# Tuning a nanobody against MAGUK p55 subfamily member 5

The target was a domain of human MAGUK p55 subfamily member 5, with this sequence: GPLGSGETVKIVRIEKARDIPLGATVRNEMDSVIISRIVKGGAAEKSGLLHEGDEVLEINGIEIRGKDVNEVFDLLSDMHGTLTFVLIPS

The starting binder was a 126-residue nanobody: EVQLQASGGGLVQAGGSLRLSCAASGRTDSIVISAWFRQAPGKEREFVTAIRGSGGRTSYTDSVKGRFTISRDNAKNTVYLEMNSLKPEDTAVYYCATSDEIDFSDVEKERVYNYWGQGTQVTVSS

In silico complex, binder last:
């Protein structure tokens, strides 16, 4: 899986309130979901833990690689509280 | 590099209908979300509606629900806004916008959209 040997991963935890946007945009690059921008005013900016170019492998134990970004958006739209990201740093 | 051309605006009496079009050209296969915003004289530009994903999931600002419908024709790379039961307060320049990126939780913010059309004027008279 995406956590196989030879990959360096970073695990971060970001608190997201139901009415505060995460504020990180993503795009697909082949099978990967890549953070492309950190938007002002969101949980991502306040945390300082997500960066342009990071690949998102998992969120709260759910595999993200291979998913379309709209599918990822739908998955996360109902989430709040602690979001645990597993990333490949850029 | 996506270019957007909005059209279909005009003058219409209250209660009337208009259909706006937003034609996209360039790298259109990368578009993941499309939206309409509007700006009335003296007001900030505001979110109206968006359509996203392969299933065409939509969202609408409350003031247009039941009256406006966003749709798209992927073969023509065109997004539409059908506006019915128009009111004088709908008078605005309407802008289409798209992005090849999506914010995890906030499709209503302007800064999420990377590409913008020049706008089309809608004027609703009483």
């Amino acid at each position: 899986g995406p956590l196989g040997s030879g990959e360096t991963v970073k695990i971060v935890r970001i608190e997201k309130a139901r009415d505060i946007p995460l504020g990180a945009t993503v795009r697909n690059e082949m099978d990967s979901v890549i953070i492309s921008r950190i938007v002002k005013g969101g949980a991502a900016e306040k945390s300082g833990l997500l960066h342009e170019g990071d690949e998102v492998l998992e969120i709260n134990g759910i595999e993200i690689r291979g998913k379309d970004v709209n599918e990822v958006f739908d998955l996360l739209s109902d989430m709040h509280g602690t979001l645990t990201f597993v990333l490949i740093p850029s | 590099e996506v270019q957007l051309q909005a059209s279909g605006g005009g003058l219409v009496q209250a209660g009337g209908s208009l259909r706006l079009s937003c034609a996209a050209s360039g790298r259109t296969d990368s578009i993941v979300i499309s939206a309409w915003f509007r700006q009335a004289p003296g007001k900030e530009r505001e979110f109206v509606t968006a359509i996203r994903g392969s299933g065409g999931r939509t969202s609408y600002t409350d003031s247009v629900k039941g009256r406006f419908t966003i749709s798209r024709d992927n073969a023509k790379n065109t997004v539409y806004l059908e506006m019915n039961s128009l009111k004088p307060e709908d008078t605005a320049v309407y802008y289409c916008a798209t992005s090849d990126e999506i914010d995890f939780s906030d499709v209503e913010k302007e800064r999420v959209y990377n590409y913008w059309g020049q706008g089309t004027q809608v004027t609703v008279s009483s």

Residues are numbered sequentially along each chain, without an antibody numbering scheme. The site on the target lay between a strand running from Ala24 to Arg27 and a helix spanning Val69 to Ser77. Around it were a loop carrying Pro21 and Leu22, a second strand with Ser36 and Arg37, and the loop residues Lys16 and Val39.

Nothing was measured in a laboratory: every structure and every outcome was a computed prediction. Each variant was made by mutating the best nanobody so far, called the parent sequence, and was compared with it. The starting design could not be placed on the target with confidence.

## 1. p.Arg52Leu

With p.Arg52Leu in CDR2, predicted affinity fell. The mutation exchanged a long, positively charged side chain for a shorter hydrophobic one. Neither version had a reliable binding mode, so no contact could explain the difference. The starting design remained the parent.

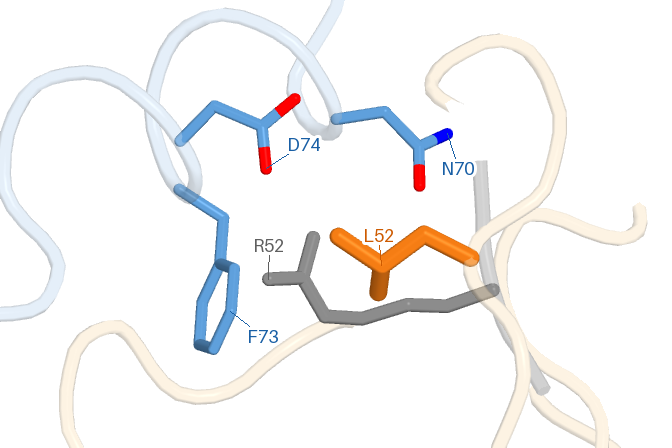
Close-up of p.Arg52Leu, with the old side chain in gray, the new one in orange and target residues Asn70, Phe73 and Asp74 in blue. The close-ups each come from a single predicted structure, whose polar contacts are dashed; the text goes by what most predictions agree on, which may be fewer bonds.

## 2. p.Arg52Gly and p.Asp106Ile

Combining p.Arg52Gly in CDR2 with p.Asp106Ile in CDR3 was computed to be unfavorable. One mutation removed a side chain altogether, and the other made an acidic position hydrophobic. With the complex still uncertain, there were no contacts to interpret, and the pair was dropped.

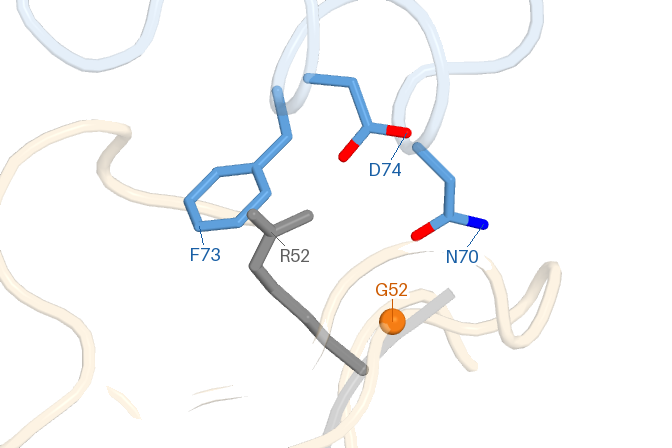
The p.Arg52Gly mutation with target residues Asn70, Phe73 and Asp74.

## 3. p.Phe104Leu

After p.Phe104Leu in CDR3, predicted affinity rose sharply, and a well-defined complex appeared. Leu104 nestled among the target's Leu22, Val26, Val72 and Leu76, while its backbone hydrogen-bonded to that of the target's Ala24.

These residues formed a hydrophobic pocket between strand and helix. Leucine is smaller and more adaptable than phenylalanine, so it probably fitted at a depth that also let the backbones pair. This variant became the parent sequence.

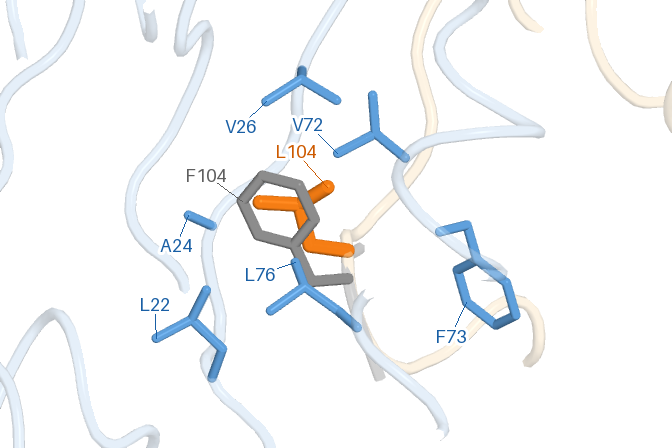
The p.Phe104Leu mutation with target residues Leu22, Ala24, Val26, Val72, Phe73 and Leu76.

## 4. p.Arg52Phe and p.Asp103Met

The pair p.Arg52Phe and p.Asp103Met lowered predicted affinity steeply. In the parent, Arg52 hydrogen-bonded to the target's Asn70, lay against Asn70 and Phe73, and formed a salt bridge with Asp74. In CDR3, Asp103 touched the target's Thr25.

The variant had no dependable pose and was discarded. Phenylalanine could supply neither of arginine's polar interactions, although this variant alone could not show which mutation was responsible.

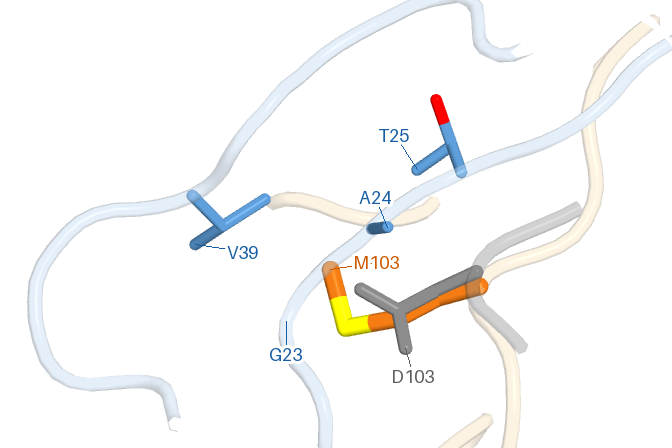
The p.Asp103Met mutation with target residues Gly23, Ala24, Thr25 and Val39.

## 5. p.Arg57His and p.Asp103Pro

Together, p.Arg57His in CDR2 and p.Asp103Pro in CDR3 were computed to be strongly unfavorable. The parent's Arg57 made a second salt bridge to the target's Asp74, and its Asp103 rested on the target's Thr25. The variant could no longer be positioned reliably.

Histidine, shorter and mostly uncharged, may have failed to replace the bridge, or proline may have bent CDR3 where it followed the target's strand. Neither was kept.

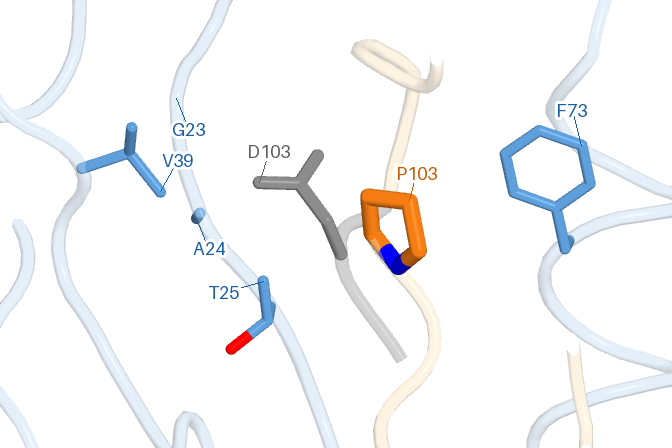
The p.Asp103Pro mutation with target residues Gly23, Ala24, Thr25, Val39 and Phe73.

## 6. p.Arg52Gln

Predicted affinity fell with p.Arg52Gln. Like arginine, Gln52 lay against the target's Asn70 and Phe73 and hydrogen-bonded to Asn70, but the salt bridge to Asp74 became a neutral hydrogen bond. A new bond from the nanobody's Ser54 to the target's Asp68 did not make up the difference. Since the other contacts survived, the positive charge itself appeared to matter, and Arg52 stayed.

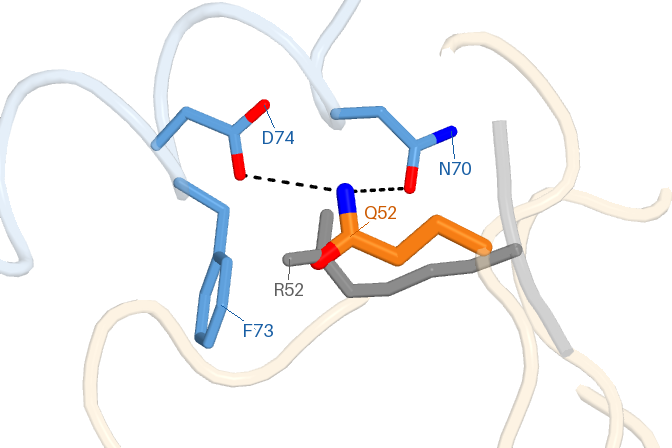
The p.Arg52Gln mutation with target residues Asn70, Phe73 and Asp74.

## 7. p.Arg52Trp and p.Ser105Phe

Introducing p.Arg52Trp with p.Ser105Phe brought a large fall in predicted affinity. Before the change, Arg52 engaged the target's helix, while Ser105 in CDR3 touched the target's Pro21 and hydrogen-bonded to the backbone of its Leu22. Afterwards, no clear binding mode remained. Either large ring could have crowded the interface or removed a needed polar contact, so the cause stayed open and the parent was retained.

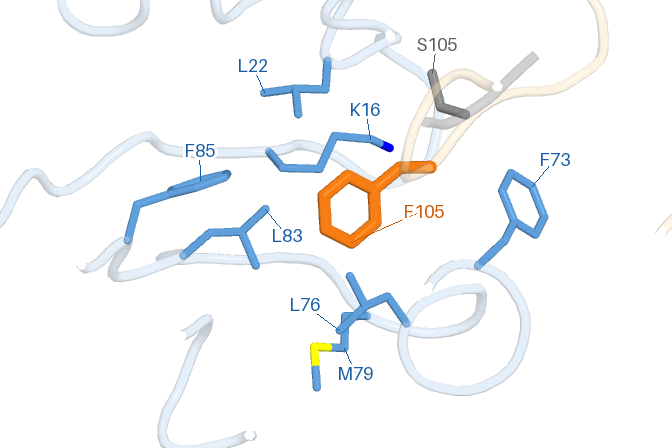
The p.Ser105Phe mutation with target residues Lys16, Leu22, Phe73, Leu76, Met79, Leu83 and Phe85.

## 8. p.Glu101Lys and p.Lys109Tyr

The CDR3 mutations p.Glu101Lys and p.Lys109Tyr were computed to be highly unfavorable. Glu101 had hydrogen-bonded to the target's Thr25 and Ser36, leaned on Arg27 and formed a salt bridge with Arg37. Lys109 had made no consistent contact.

The variant lost its defined pose and was set aside. Placing a positive charge beside two target arginines was the likelier cause, though it was not tested alone.

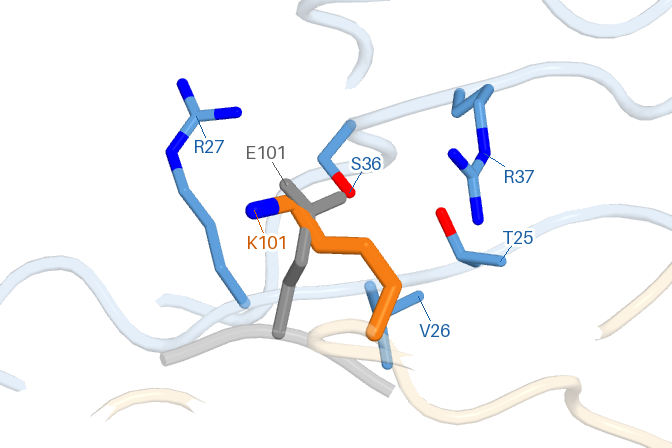
The p.Glu101Lys mutation with target residues Thr25, Val26, Arg27, Ser36 and Arg37.

## 9. p.Asp103Met

On its own, p.Asp103Met raised predicted affinity. Aspartate had touched only the target's Thr25, whereas methionine also reached Val39. A long, flexible, nonpolar side chain plausibly covered this patch better, even though the nanobody's Ser105 slipped away from the target's Pro21.

Met103 entered the parent sequence. The result also pointed to p.Arg52Phe as the source of the loss in variant 4.

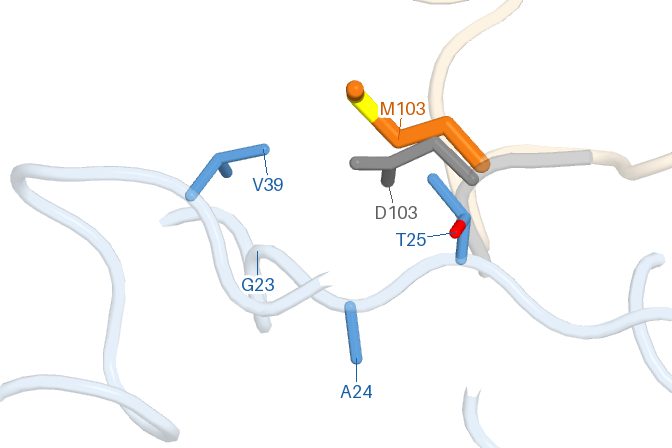
The p.Asp103Met mutation with target residues Gly23, Ala24, Thr25 and Val39.

## 10. p.Arg57Lys and p.Ser105Asp

Pairing p.Arg57Lys with p.Ser105Asp was computed to be favorable. Lys57 preserved the salt bridge to the target's Asp74. Ser105 had by now only grazed the target's Phe73, Leu76 and Ser77. Asp105 instead settled against the target's Lys16, Pro21 and Leu22, forming a salt bridge with Lys16 and a hydrogen bond to the Leu22 backbone.

The new charge pair offered a plausible explanation, but the two mutations were not separated. Both were carried forward.

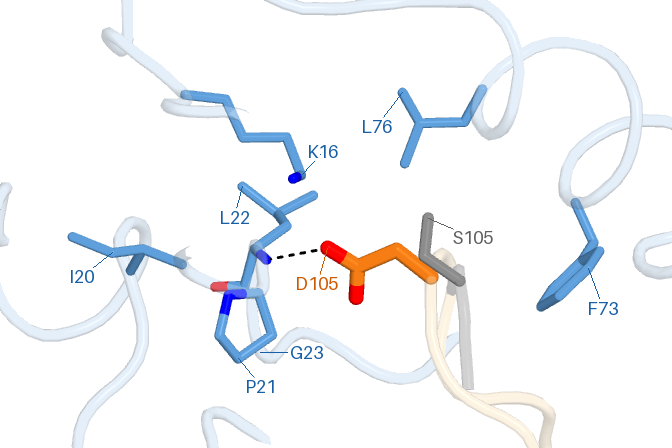
The p.Ser105Asp mutation with target residues Lys16, Ile20, Pro21, Leu22, Gly23, Phe73 and Leu76.

## 11. p.Met103Ile

With p.Met103Ile, predicted affinity dropped sharply. Isoleucine touched the same target residues as methionine, Thr25 and Val39, so the contacts did not explain the result. Its branch next to the backbone may have fitted poorly against the target's strand. Met103 was retained.

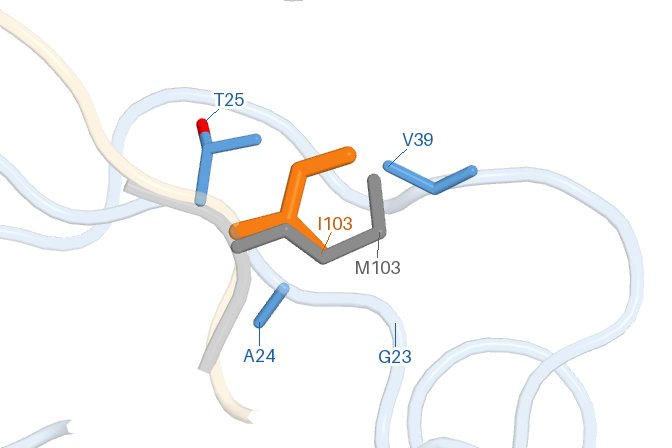
The p.Met103Ile mutation with target residues Gly23, Ala24, Thr25 and Val39.

## 12. p.Ile102Phe

The CDR3 mutation p.Ile102Phe was computed to be very unfavorable. Ile102 had linked both walls of the site, pairing its backbone with the target's Val26 while its side chain lay on Val69 and Phe73. With phenylalanine, the complex became uncertain. The ring was probably too bulky for that space, and the parent kept isoleucine.

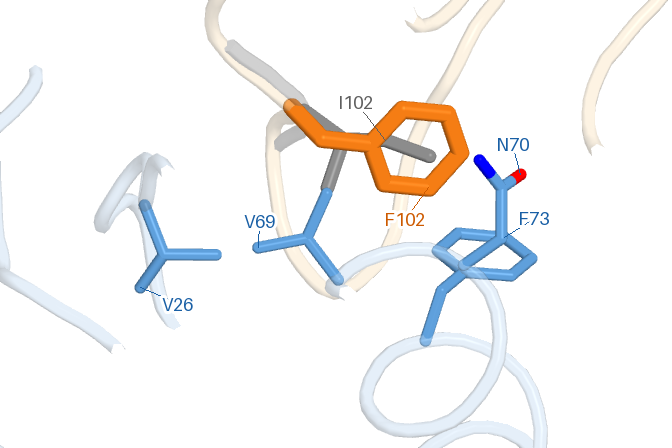
The p.Ile102Phe mutation with target residues Val26, Val69, Asn70 and Phe73.

## 13. p.Met103Leu

The mutation p.Met103Leu left predicted affinity essentially unchanged. Leucine kept the contacts with the target's Thr25 and Val39 and added Gly23 and Ala24, while the nanobody's Val112 came to rest on the target's Thr25 and Arg37. The extra contacts brought no computed benefit, so Met103 stayed.

Leucine branches farther from the backbone than isoleucine does. Their different outcomes suggested that shape mattered here as well as hydrophobicity.

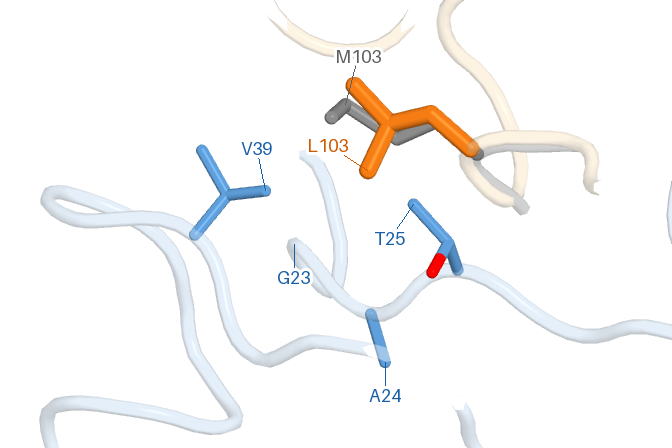
The p.Met103Leu mutation with target residues Gly23, Ala24, Thr25 and Val39.

## 14. p.Val112Ala and p.Asn114Leu

With p.Val112Ala and p.Asn114Leu in CDR3, predicted affinity rose. Position 112 only brushed the target's Arg37, both before and after. Asn114 had hydrogen-bonded to that arginine, whereas Leu114 packed against it, and the nanobody's Ile102 gained a contact with the target's Asn70.

Arginine has a nonpolar stem that leucine can cover, and the smaller alanine may have let the loop settle. Neither mutation could be credited alone, and both joined the parent sequence.

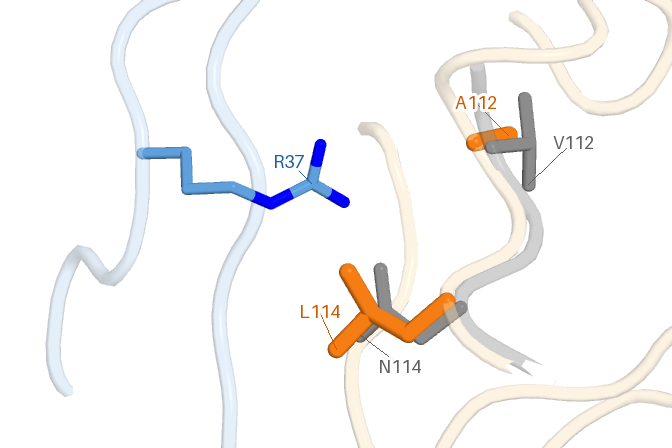
The p.Asn114Leu and p.Val112Ala mutations with target residue Arg37.

## 15. p.Gly53Thr and p.Ile102Val

The combination of p.Gly53Thr in CDR2 and p.Ile102Val in CDR3 was computed to be unfavorable. Thr53, like glycine, scarcely reached the target's Asn70. Val102 kept the backbone bond to the target's Val26 and the packing on Val69 and Phe73, but lost Asn70. The nanobody's Arg52 also lost a hydrogen bond to Asn70, and its Leu114 left the target's Arg37.

Valine may have underfilled the space, or threonine may have shifted CDR2. The parent was unchanged.

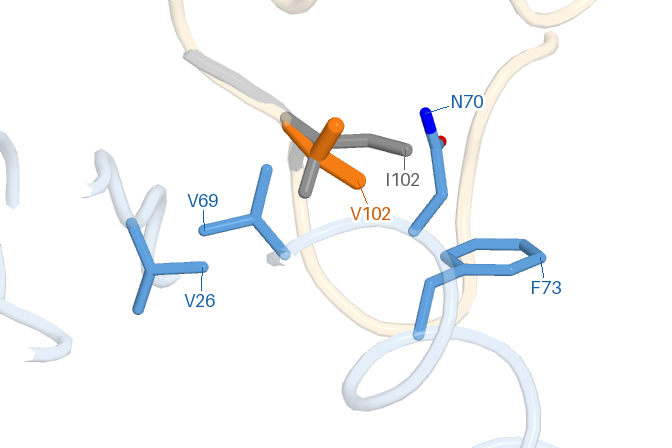
The p.Ile102Val mutation with target residues Val26, Val69, Asn70 and Phe73.

## 16. p.Ile102Asn and p.Leu104Trp

When p.Ile102Asn was joined by p.Leu104Trp, predicted affinity plunged. In the parent, these two residues supplied hydrophobic packing between the target's strand and helix, along with backbone bonds to its Val26 and Ala24. The variant yielded no trustworthy pose and was discarded.

Asparagine was presumably too polar for its surroundings, and tryptophan too large for a pocket that had favored leucine over phenylalanine. Either could have been enough.

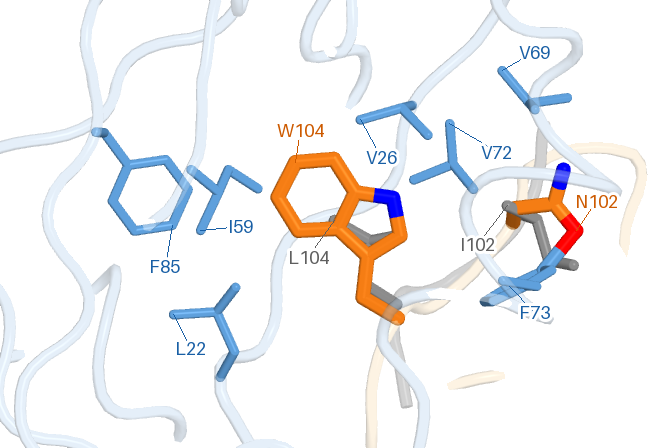
The p.Leu104Trp and p.Ile102Asn mutations with target residues Leu22, Val26, Ile59, Val69, Val72, Phe73 and Phe85.

## 17. p.Val32Asn and p.Arg52Tyr

Making p.Val32Asn in CDR1 alongside p.Arg52Tyr in CDR2 was computed to be strongly unfavorable. Val32 had packed on the target's Val69 and bonded through its backbone to Asn70, whereas Asn32 touched and hydrogen-bonded to Asn70 alone. Tyr52 kept only the target's Phe73, giving up arginine's contacts with Asn70 and its salt bridge to Asp74. Elsewhere, the nanobody's Asp105 gained packing on the target's Leu22, and its Glu101 lost packing on the target's Thr25.

A weaker hold on the helix was the likely cause, and both mutations may have contributed. Neither was kept.

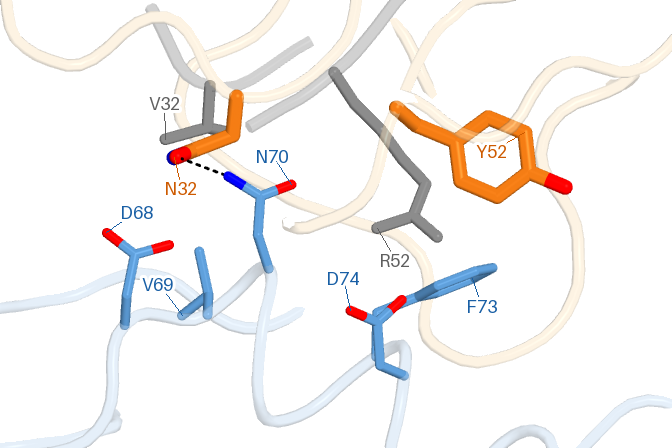
The p.Arg52Tyr and p.Val32Asn mutations with target residues Asp68, Val69, Asn70, Phe73 and Asp74.

## 18. p.Met103Ser and p.Asp105Trp

Predicted affinity fell a long way with p.Met103Ser and p.Asp105Trp. Serine made only glancing contacts where methionine had covered the target's Thr25 and Val39, and the nanobody's Glu101 also stopped packing on Thr25. Trp105 spread over the target's Lys16, Leu22, Leu76, Ser77 and Leu83 and hydrogen-bonded to the backbone of Leu76 and Met79. However, it gave up the Lys16 salt bridge, the Pro21 contact and the bond to Leu22.

The broader footprint apparently could not offset the combined losses, and the parent stood.

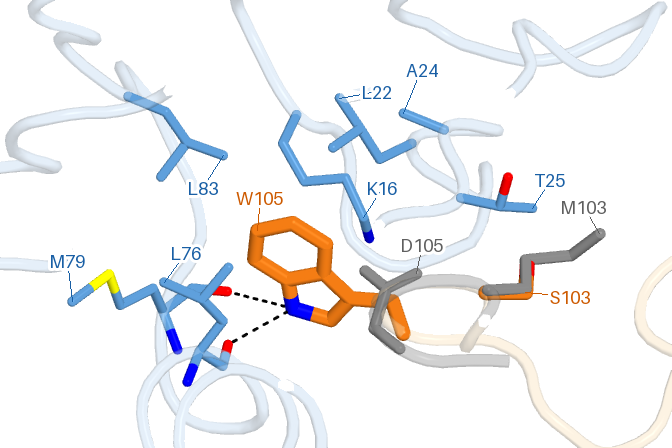
The p.Asp105Trp and p.Met103Ser mutations with target residues Lys16, Leu22, Ala24, Thr25, Leu76, Met79 and Leu83.

## 19. p.Asp106Asn

The CDR3 mutation p.Asp106Asn was computed to be roughly neutral. Asp106 had rested on the target's Pro21, while Asn106 only skimmed Pro21 and Phe73. The nanobody's Glu101 again lost its packing on the target's Thr25. With no salt bridge at position 106, its charge seemed to matter little. The parent kept aspartate.

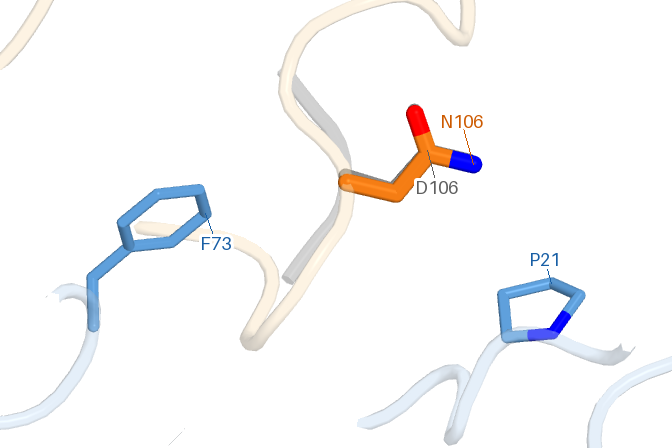
The p.Asp106Asn mutation with target residues Pro21 and Phe73.

## The resulting design

The best design overall was variant 14, which carried p.Arg57Lys, p.Asp103Met, p.Phe104Leu, p.Ser105Asp, p.Val112Ala and p.Asn114Leu. Its predicted affinity was far above that of the starting design, and its interface was modelled with confidence.

Its sequence was: EVQLQASGGGLVQAGGSLRLSCAASGRTDSIVISAWFRQAPGKEREFVTAIRGSGGKTSYTDSVKGRFTISRDNAKNTVYLEMNSLKPEDTAVYYCATSDEIMLDDVEKERAYLYWGQGTQVTVSS

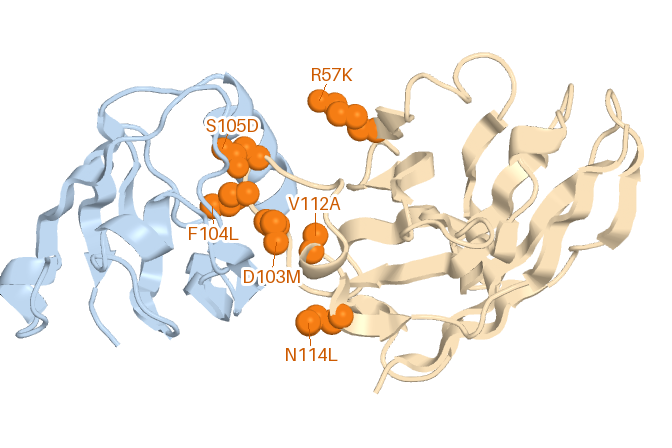
The whole final complex, with the target in pale blue, the nanobody in pale orange and the side chains that differ from the start as orange spheres.

## What this target wants from a binder

The predictions favored a CDR3 lying between the target's strand and helix, with backbone hydrogen bonds to Ala24 and Val26. Its core needed medium-sized aliphatic side chains: Leu104 in the pocket formed by the target's Leu22, Val26, Val72 and Leu76, and Ile102 against the helix. Between them, position 103 did best with methionine or leucine over the target's Thr25 and Val39.

Around that core, the favored designs matched the target's charges. Glu101 faced the target's Arg37, Asp105 faced its Lys16, and Arg52 and a basic residue at position 57 faced its Asp74. Nonpolar contacts completed the edge, with Val32 on the target's Val69, Val107 on its Phe73 and Leu114 on its Arg37.

The predictions argued against aromatic rings at positions 102 and 104, isoleucine at 103, and every replacement tried for Arg52. On the weaker evidence of paired mutations, they also disfavored proline or serine at 103, a positive charge at 101 and bulky rings at 105. Above all, they favored side chains of the right shape and charge over those that merely touched more of the target.